# A minibinder against a phage DNA packaging protein

The target was a phage QLRG family DNA packaging protein from Ligilactobacillus.

Target sequence: MAVSLETLKDSLRVDDTVDDELLTGYLDAASSFIMNAVGADDASYYDNNGRFDTAVLALASTYYMYRMTAFTGSVTTINATMNSLIGQMRGEVAALEESQYKPDEG

Starting design: SNMSKKDALSEIDALREKLKEPEKLSPGTQEAMLIVIAFVLANSDIPPEKKEEILKKVRKVAKKPPSEESAKEIEEILDELEEEVRKS

Modelled complex:
């Protein structure tokens, strides 16, 4: 996982360990979502990938902020920046995989 | 709603993948899953009455420690959420 728990905690200004398992869960959920949405066959695509890291951090942070307001109102969820990053990664992966593989599975 | 049907279904799929190994659930990761479910629900184009029905189930599971039972209850919640997302 490229985005560390410490990086997320620094971004959120969380100083204690009370929510470490919760925040780890958000990182796992966000990473899985972005990877699934992008669909790279080779997981190494996500290594040292600034767009991926930014998208994961943004989504995990959104989950955390939604927790603070959960069940009290609507919160804007996936913003234009995250959608742009996902779209860019999808395009890049498609080009890379066309040059390497004949994809049998979509 | 801010969340497309495709993105909501993708979130649901990611959560189902986590439930394939229910022994890896911890109180924190279970809570995170339930918040993600509530997030998808809140940002999906689902009738308010259905949203409240599913949220009640989420709240009941949130009071339980992680177990095989709670994992099955979360799967049932995901089934209902997916059905509603597909209708929306």
């Amino acid at each position: 996982m490229a985005v560390s728990l410490e990086t997320l905690k620094d971004s959120l200004r969380v100083d204690d360990t009370v929510d470490d398992e919760l925040l780890t869960g958000y990182l796992d959920a966000a990473s899985s979502f972005i990877m699934n949405a992008v669909g790279a066959d080779d997981a190494s695509y996500y290594d040292n990938n600034g767009r991926f890291d930014t998208a994961v951090l943004a989504l995990a942070s959104t989950y955390y902020m939604y927790r603070m307001t959960a069940f009290t109102g609507s919160v804007t969820t996936i913003n234009a920046t995250m959608n742009s990053l996902i779209g860019q990664m999808r395009g890049e992966v498609a080009a890379l995989e066309e040059s390497q593989y004949k994809p049998d599975e979509g | 709603s801010n969340m497309s049907k495709k993105d909501a279904l993708s979130e649901i799929d990611a959560l189902r993948e986590k439930l394939k190994e229910p022994e890896k659930l911890s109180p924190g990761t279970q809570e995170a899953m339930l918040i993600v479910i509530a997030f998808v629900l809140a940002n999906s184009d689902i009738p308010p009455e259905k949203k409240e029905e599913i949220l009640k189930k989420v709240r009941k599971v949130a009071k339980k420690p992680p177990s095989e039972e709670s994992a099955k209850e979360i799967e049932e919640i995901l089934d209902e959420l997916e059905e509603e997302v597909r209708k929306s």

The 88-residue binder sat against the target mainly through its first two helices. On helix 1, Asp7 and Glu11 rested on target Phe33, Ser10 and Glu11 hydrogen-bonded to target Asn36 and Tyr63 respectively, and Lys18 formed a salt bridge with target Asp28. On helix 2, Ala32, Ile35, Val36 and Phe39 covered a surface built around target Tyr26, Tyr63 and Tyr66, while Glu31 paired with target Arg67.

All structures and outcomes here were computed, and none was confirmed by experiment. Each variant was made from the best design so far, called the parent.

## 1. Ser10Leu, Glu31Asp, Phe39His

This variant was predicted to bind more loosely than the starting design. It could not be placed reliably, so only the old contacts offered clues. Leucine removed a hydroxyl near target Asn36, aspartate shortened the reach toward target Arg67, and histidine put a smaller, more polar ring where Phe39 had met target Tyr63 and Tyr66.

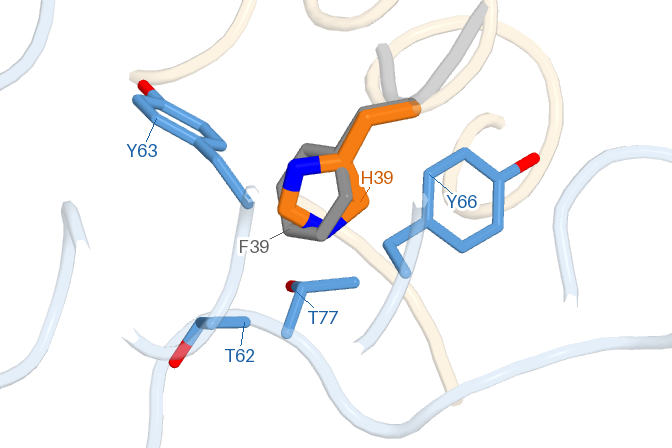
Phe39His overlaid on the parent's pose, with the old side chain gray, the new one orange, and target Thr62, Tyr63, Tyr66 and Thr77 blue. Here and below, any dashes link polar atoms that lie close in one sampled model; the text follows the consensus of the predictions, so the two can differ.

## 2. Glu11Leu, Phe39Asn, Leu55Met

Against the parent, this variant lost on predicted affinity. No dependable pose emerged. Leucine could not reproduce Glu11's hydrogen bond to target Tyr63, and asparagine lacked Phe39's broad nonpolar face, so either might have been costly. Binder Leu55, on helix 3, had only grazed target Phe71.

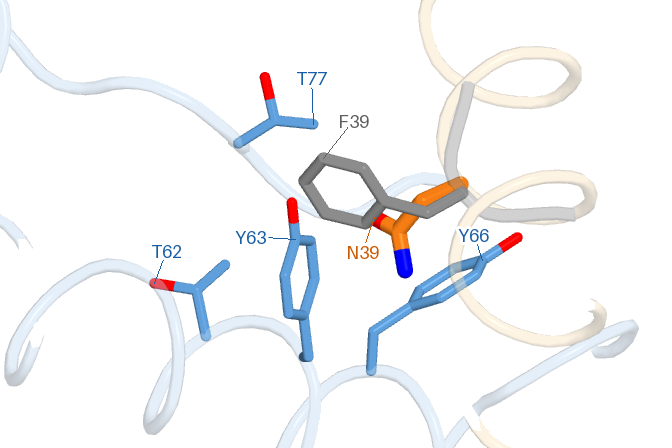
Phe39Asn overlaid on the parent's pose, beside target Thr62, Tyr63, Tyr66 and Thr77.

## 3. Glu11His, Glu17Arg, Ala38Gln

With these mutations, predicted affinity rose sharply, and the variant became the parent. His11 kept the hydrogen bond to target Tyr63 and now packed against that ring as well as Phe33. On helix 2, Gln38 exchanged alanine's contact with target Phe71 for packing and a backbone hydrogen bond with Tyr66. Arg17, on helix 1, only brushed target Ser32 and Asn36, while binder Phe39 and Asn43 let go of target Thr77. Closer engagement of the tyrosines seemed the likeliest explanation, though no mutation was tested alone.

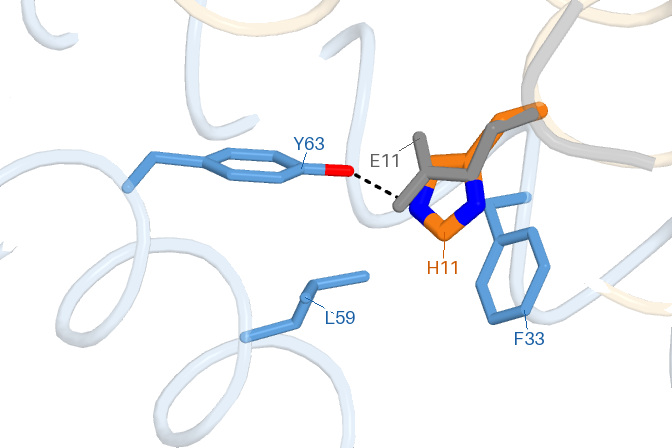
Glu11His with target Phe33, Leu59 and Tyr63.

## 4. Asp7Pro

Asp7Pro was modelled as a looser binder than the parent. Aspartate had packed against target Phe33, which proline hardly reached. Proline also lacks the amide hydrogen used in helical bonding, so it may have unsettled helix 1.

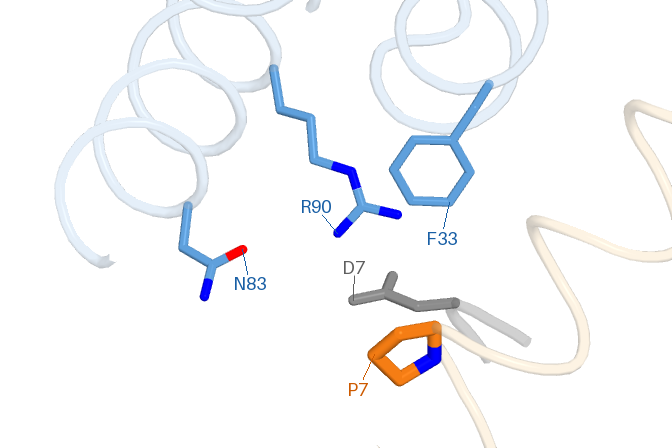
Asp7Pro with target Phe33, Asn83 and Arg90.

## 5. Lys18Arg, Ile35Trp, Ala42Phe

Against the parent, this combination lost heavily on computed affinity. Arg18 formed a salt bridge with target Asp28, which this parent's lysine merely packed against. On helix 2, Trp35 added target Tyr66 to its contacts with Tyr26 and Arg67, and Phe42 stayed on Tyr66. Elsewhere, binder Ala14 gained contact with target Phe33 as Asp7 lost it, and binder Ser26 lost a hydrogen bond to target Glu21. The local contacts did not explain the drop, though the bulky rings may have shifted the binder.

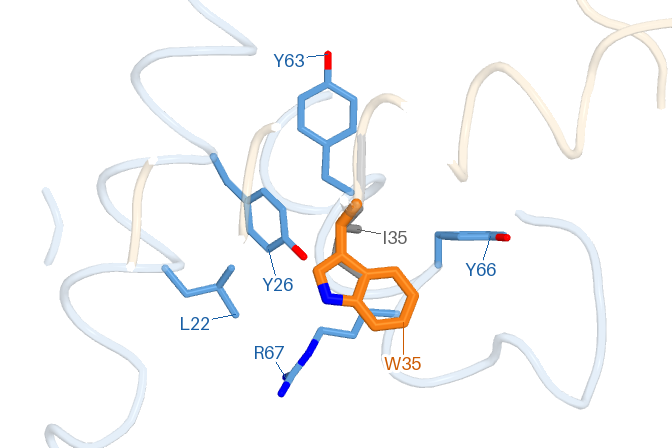
Ile35Trp with target Leu22, Tyr26, Tyr63, Tyr66 and Arg67.

## 6. Ser10Tyr, Lys18Ile, Ser70Thr

When the binder carried these mutations, its expected affinity rose, and all three were kept. Tyr10 retained serine's contact with target Phe33 and backbone hydrogen bond to Asn36, and added packing against Asn36 and Ala37. Ile18 extended its contact from target Asp28 to Ala29. Both plausibly buried more surface along helix 1, whereas position 70, on helix 4, made no lasting contact before or after.

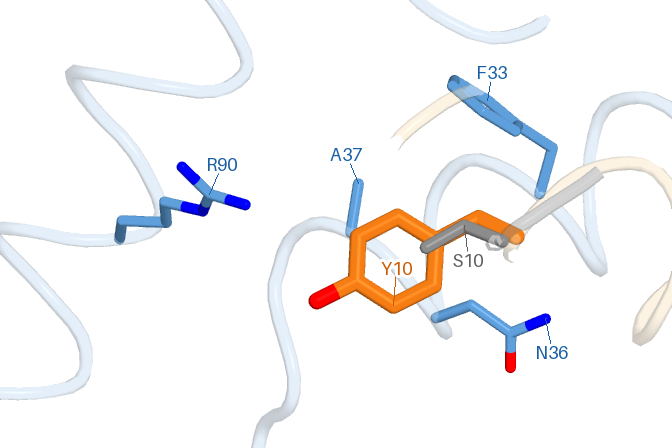
Ser10Tyr with target Phe33, Asn36, Ala37 and Arg90.

## 7. Met3Trp, Gln38Trp, Ala42Met

This variant was predicted to bind far more loosely than the parent, and its placement was uncertain. Met3, in a loop, had only skimmed target Ile78, but Gln38 and Ala42 had both sat against target Tyr66. Enlarging them together may have crowded that tyrosine and disturbed the backbone hydrogen bond.

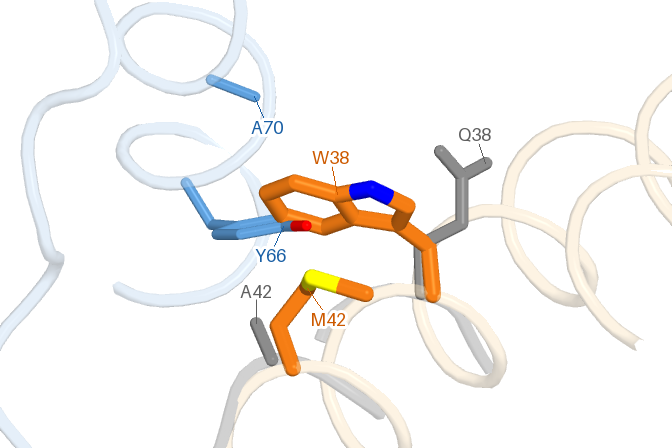
Gln38Trp and Ala42Met overlaid on the parent's pose, beside target Tyr66 and Ala70.

## 8. Thr29Arg

Thr29Arg beat the parent on predicted affinity and was carried forward. This helix 2 threonine had rested on target Gly25. Arginine instead lay against target Glu21 and formed salt bridges with both Glu21 and Asp28, its long, positive side chain suiting that acidic pair. Binder Arg17 also gained a hydrogen bond to target Asn36. These gains apparently outweighed the loss of binder Gly28's backbone hydrogen bond to target Glu21.

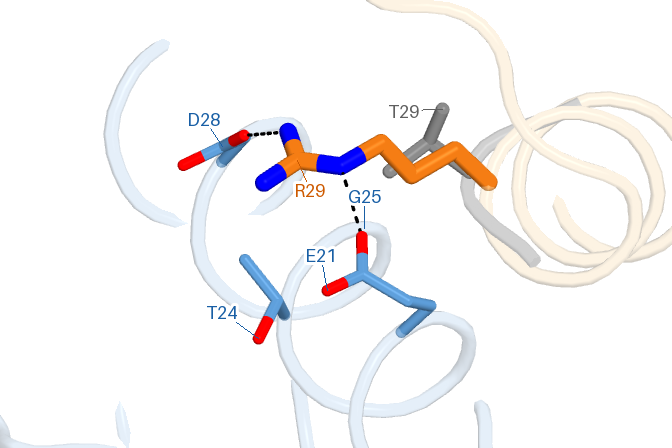
Thr29Arg with target Glu21, Thr24, Gly25 and Asp28.

## 9. Phe39Tyr

With Phe39Tyr, computed affinity held about steady, and the parent was retained. Tyrosine preserved the packing against target Thr62, Tyr63 and Tyr66 but lost Ile78. The shared six-membered ring seemed to do the work, with no evident benefit from the hydroxyl.

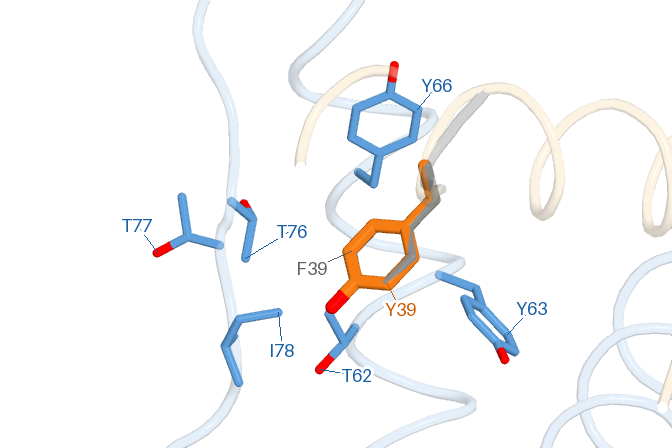
Phe39Tyr with target Thr62, Tyr63, Tyr66 and Ile78.

## 10. Tyr10Ala, Arg29Glu, Ile35Thr

Modelled binding was much looser than the parent's. Ala10 kept target Phe33 but gave up Asn36 and Ala37. Glu29 lost both salt bridges, settling on target Gly25 with its negative charge near Asp28. The smaller, more polar Thr35 kept target Tyr26 and traded Arg67 for Tyr66. Binder Gly28 regained its hydrogen bond to target Glu21, but repulsion and lost packing probably dominated.

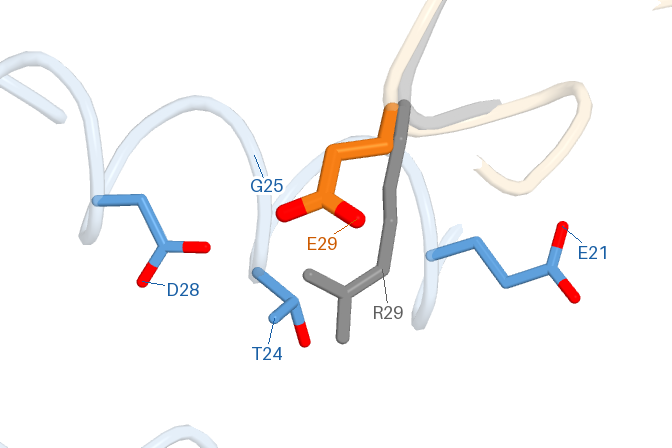
Arg29Glu with target Glu21, Thr24, Gly25 and Asp28.

## 11. His11Trp, Gly28Tyr, Gln38Leu

This variant lost to the parent by a wide margin in predicted affinity and had no trustworthy pose. Tryptophan may have been too large for histidine's place against target Phe33 and Tyr63. Tyrosine added bulk where Gly28, on helix 2, had lightly touched target Glu21 and Leu22, and leucine replaced the polar glutamine beside target Tyr66.

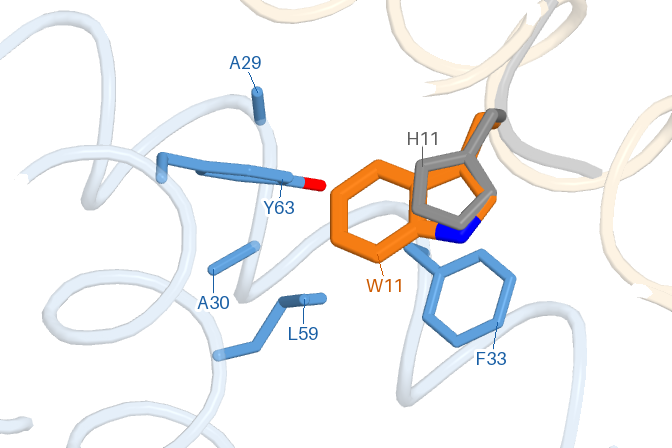
His11Trp overlaid on the parent's pose, beside target Ala29, Phe33, Leu59 and Tyr63.

## 12. His11Met, Gly28Trp, Asn43Tyr

With these mutations, expected affinity fell steeply, and the binding geometry was unresolved. Methionine lacked the ring and polar nitrogens that histidine had offered target Tyr63. Large rings also replaced Gly28, near target Leu22, and Asn43, which had touched target Ile78 from helix 2. Lost bonding and crowding were both plausible causes.

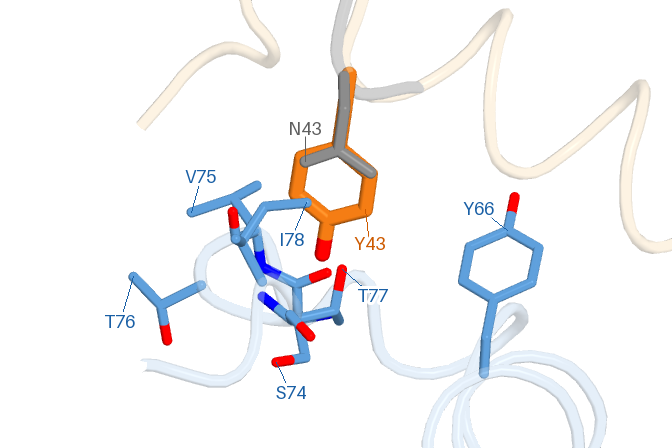
Asn43Tyr overlaid on the parent's pose, beside target Tyr66, Thr76, Thr77 and Ile78.

## 13. His11Gly, Asp13Thr, Ala14Leu

The prediction was for far looser binding than the parent's, with no settled arrangement. All three mutations lay on helix 1. Glycine removed the side chain against target Phe33 and Tyr63, threonine replaced a hydrogen-bond partner of target Asn36, and leucine may have overfilled alanine's space against target Ser32.

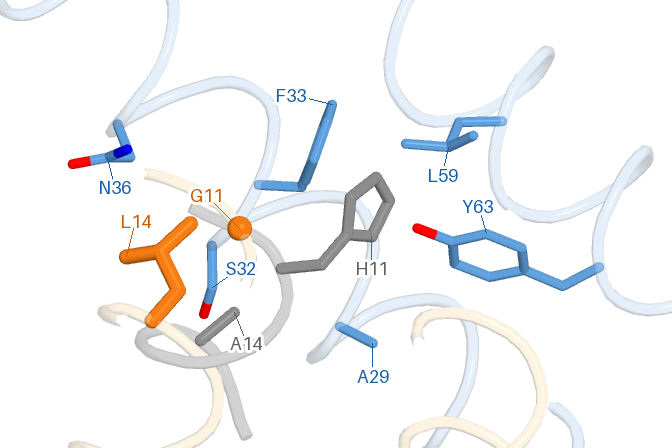
Ala14Leu and His11Gly with target Ser32, Phe33, Asn36 and Tyr63.

## 14. Gly28Asn

Against the parent, Gly28Asn lost badly on computed affinity. Asparagine pressed against target Glu21 and Leu22, which glycine had scarcely touched, while binder Ala32 lost its contact with target Leu22. The new side chain probably acted as a wedge, a reading consistent with the earlier variants carrying tyrosine or tryptophan here.

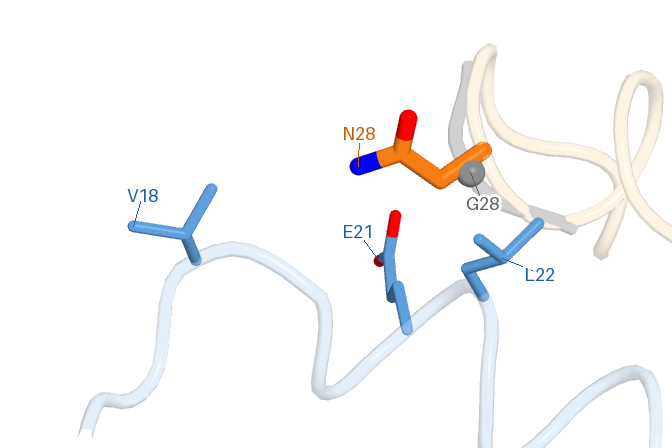
Gly28Asn with target Val18, Glu21 and Leu22.

## 15. Phe39Ile

When the binder carried Phe39Ile, predicted affinity dropped sharply. Isoleucine kept target Tyr63 and Tyr66 and picked up Phe71, but lost Thr62 and Ile78. Along helix 2, Arg29 lost its salt bridge to target Glu21, Ala32 its contact with target Leu22, and Gln38 its hydrogen bond to target Tyr66. New contacts from binder Ala14 and Arg17 to target Ser32 and Asn36 did not compensate. A branched side chain, although hydrophobic, apparently could not seat the helix as the flat ring had.

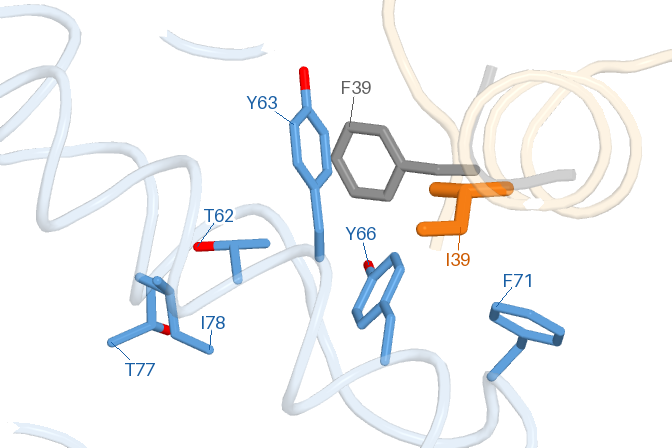
Phe39Ile with target Thr62, Tyr63, Tyr66, Phe71 and Ile78.

## 16. Glu31His, Gln38Val, Phe39Ile

This variant was modelled as binding much more loosely than the parent. His31 touched target Leu22 and Phe71 but lost the salt bridge to Arg67. Val38 left target Tyr66 for Ala70 and Phe71, and Ile39 retained only target Tyr63. Binder Asp7, Arg29 and Ala32 also lost contacts. Since Phe39Ile was so damaging alone, the cost of the other two remained unclear.

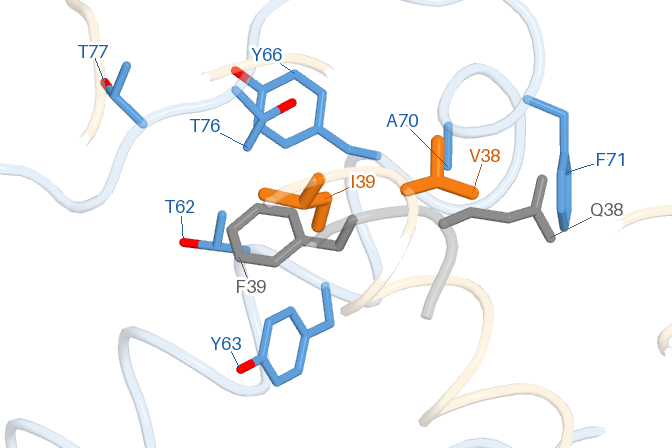
Phe39Ile and Gln38Val with target Thr62, Tyr63, Tyr66, Ala70 and Phe71.

## 17. Tyr10Ala, His11Leu, Gln38Trp

This set fell far behind the parent on predicted affinity and yielded no reliable complex. Alanine removed the ring covering target Asn36 and Ala37, leucine could not supply histidine's hydrogen bond to target Tyr63, and tryptophan may have crowded target Tyr66. Their individual effects could not be separated.

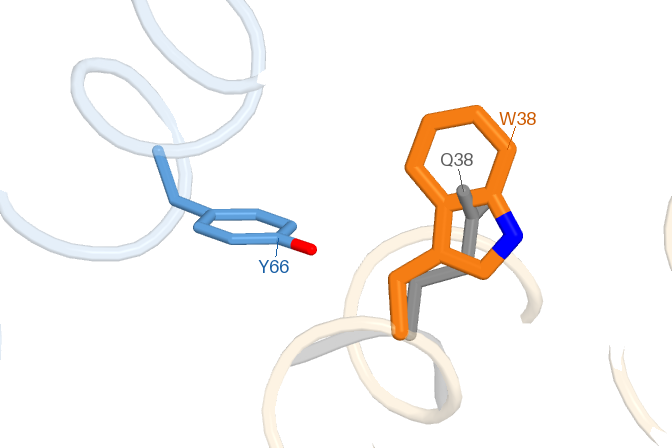
Gln38Trp overlaid on the parent's pose, beside target Tyr66.

## What this target wants from a binder

The best design was variant 8, predicted to bind far more tightly than the start. It carried Ser10Tyr, Glu11His, Glu17Arg, Lys18Ile, Thr29Arg, Ala38Gln and Ser70Thr, and its interface was modelled with confidence.

Final sequence: SNMSKKDALYHIDALRRILKEPEKLSPGRQEAMLIVIQFVLANSDIPPEKKEEILKKVRKVAKKPPSEETAKEIEEILDELEEEVRKS

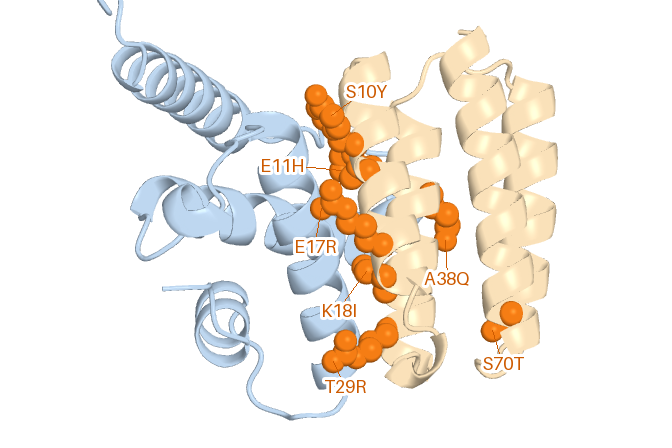
The whole final complex, with the target pale blue, the binder pale orange, and side chains that differ from the start as orange spheres.

Single mutations gave the clearest lessons. On helix 2, the predictions favored phenylalanine or tyrosine at binder position 39, against target Thr62, Tyr63 and Tyr66. They also favored arginine at 29, bridging target Glu21 and Asp28, and glycine at 28, where the helix passed close to target Leu22.

Evidence elsewhere came from combined mutations and was less direct. On helix 1, the favored designs had tyrosine at 10 over target Phe33, Asn36 and Ala37, histidine at 11 packing and hydrogen-bonding with target Tyr63, and isoleucine at 18 against target Asp28 and Ala29. On helix 2, they had glutamate at 31 paired with target Arg67, isoleucine at 35 on target Tyr26, and glutamine at 38 and alanine at 42 beside target Tyr66.

The predictions argued against proline at binder position 7, added bulk at 28 and losing the six-membered ring at 39. More tentatively, they disfavored negative charge at 29, replacing His11, and oversized side chains at 35, 38 and 42.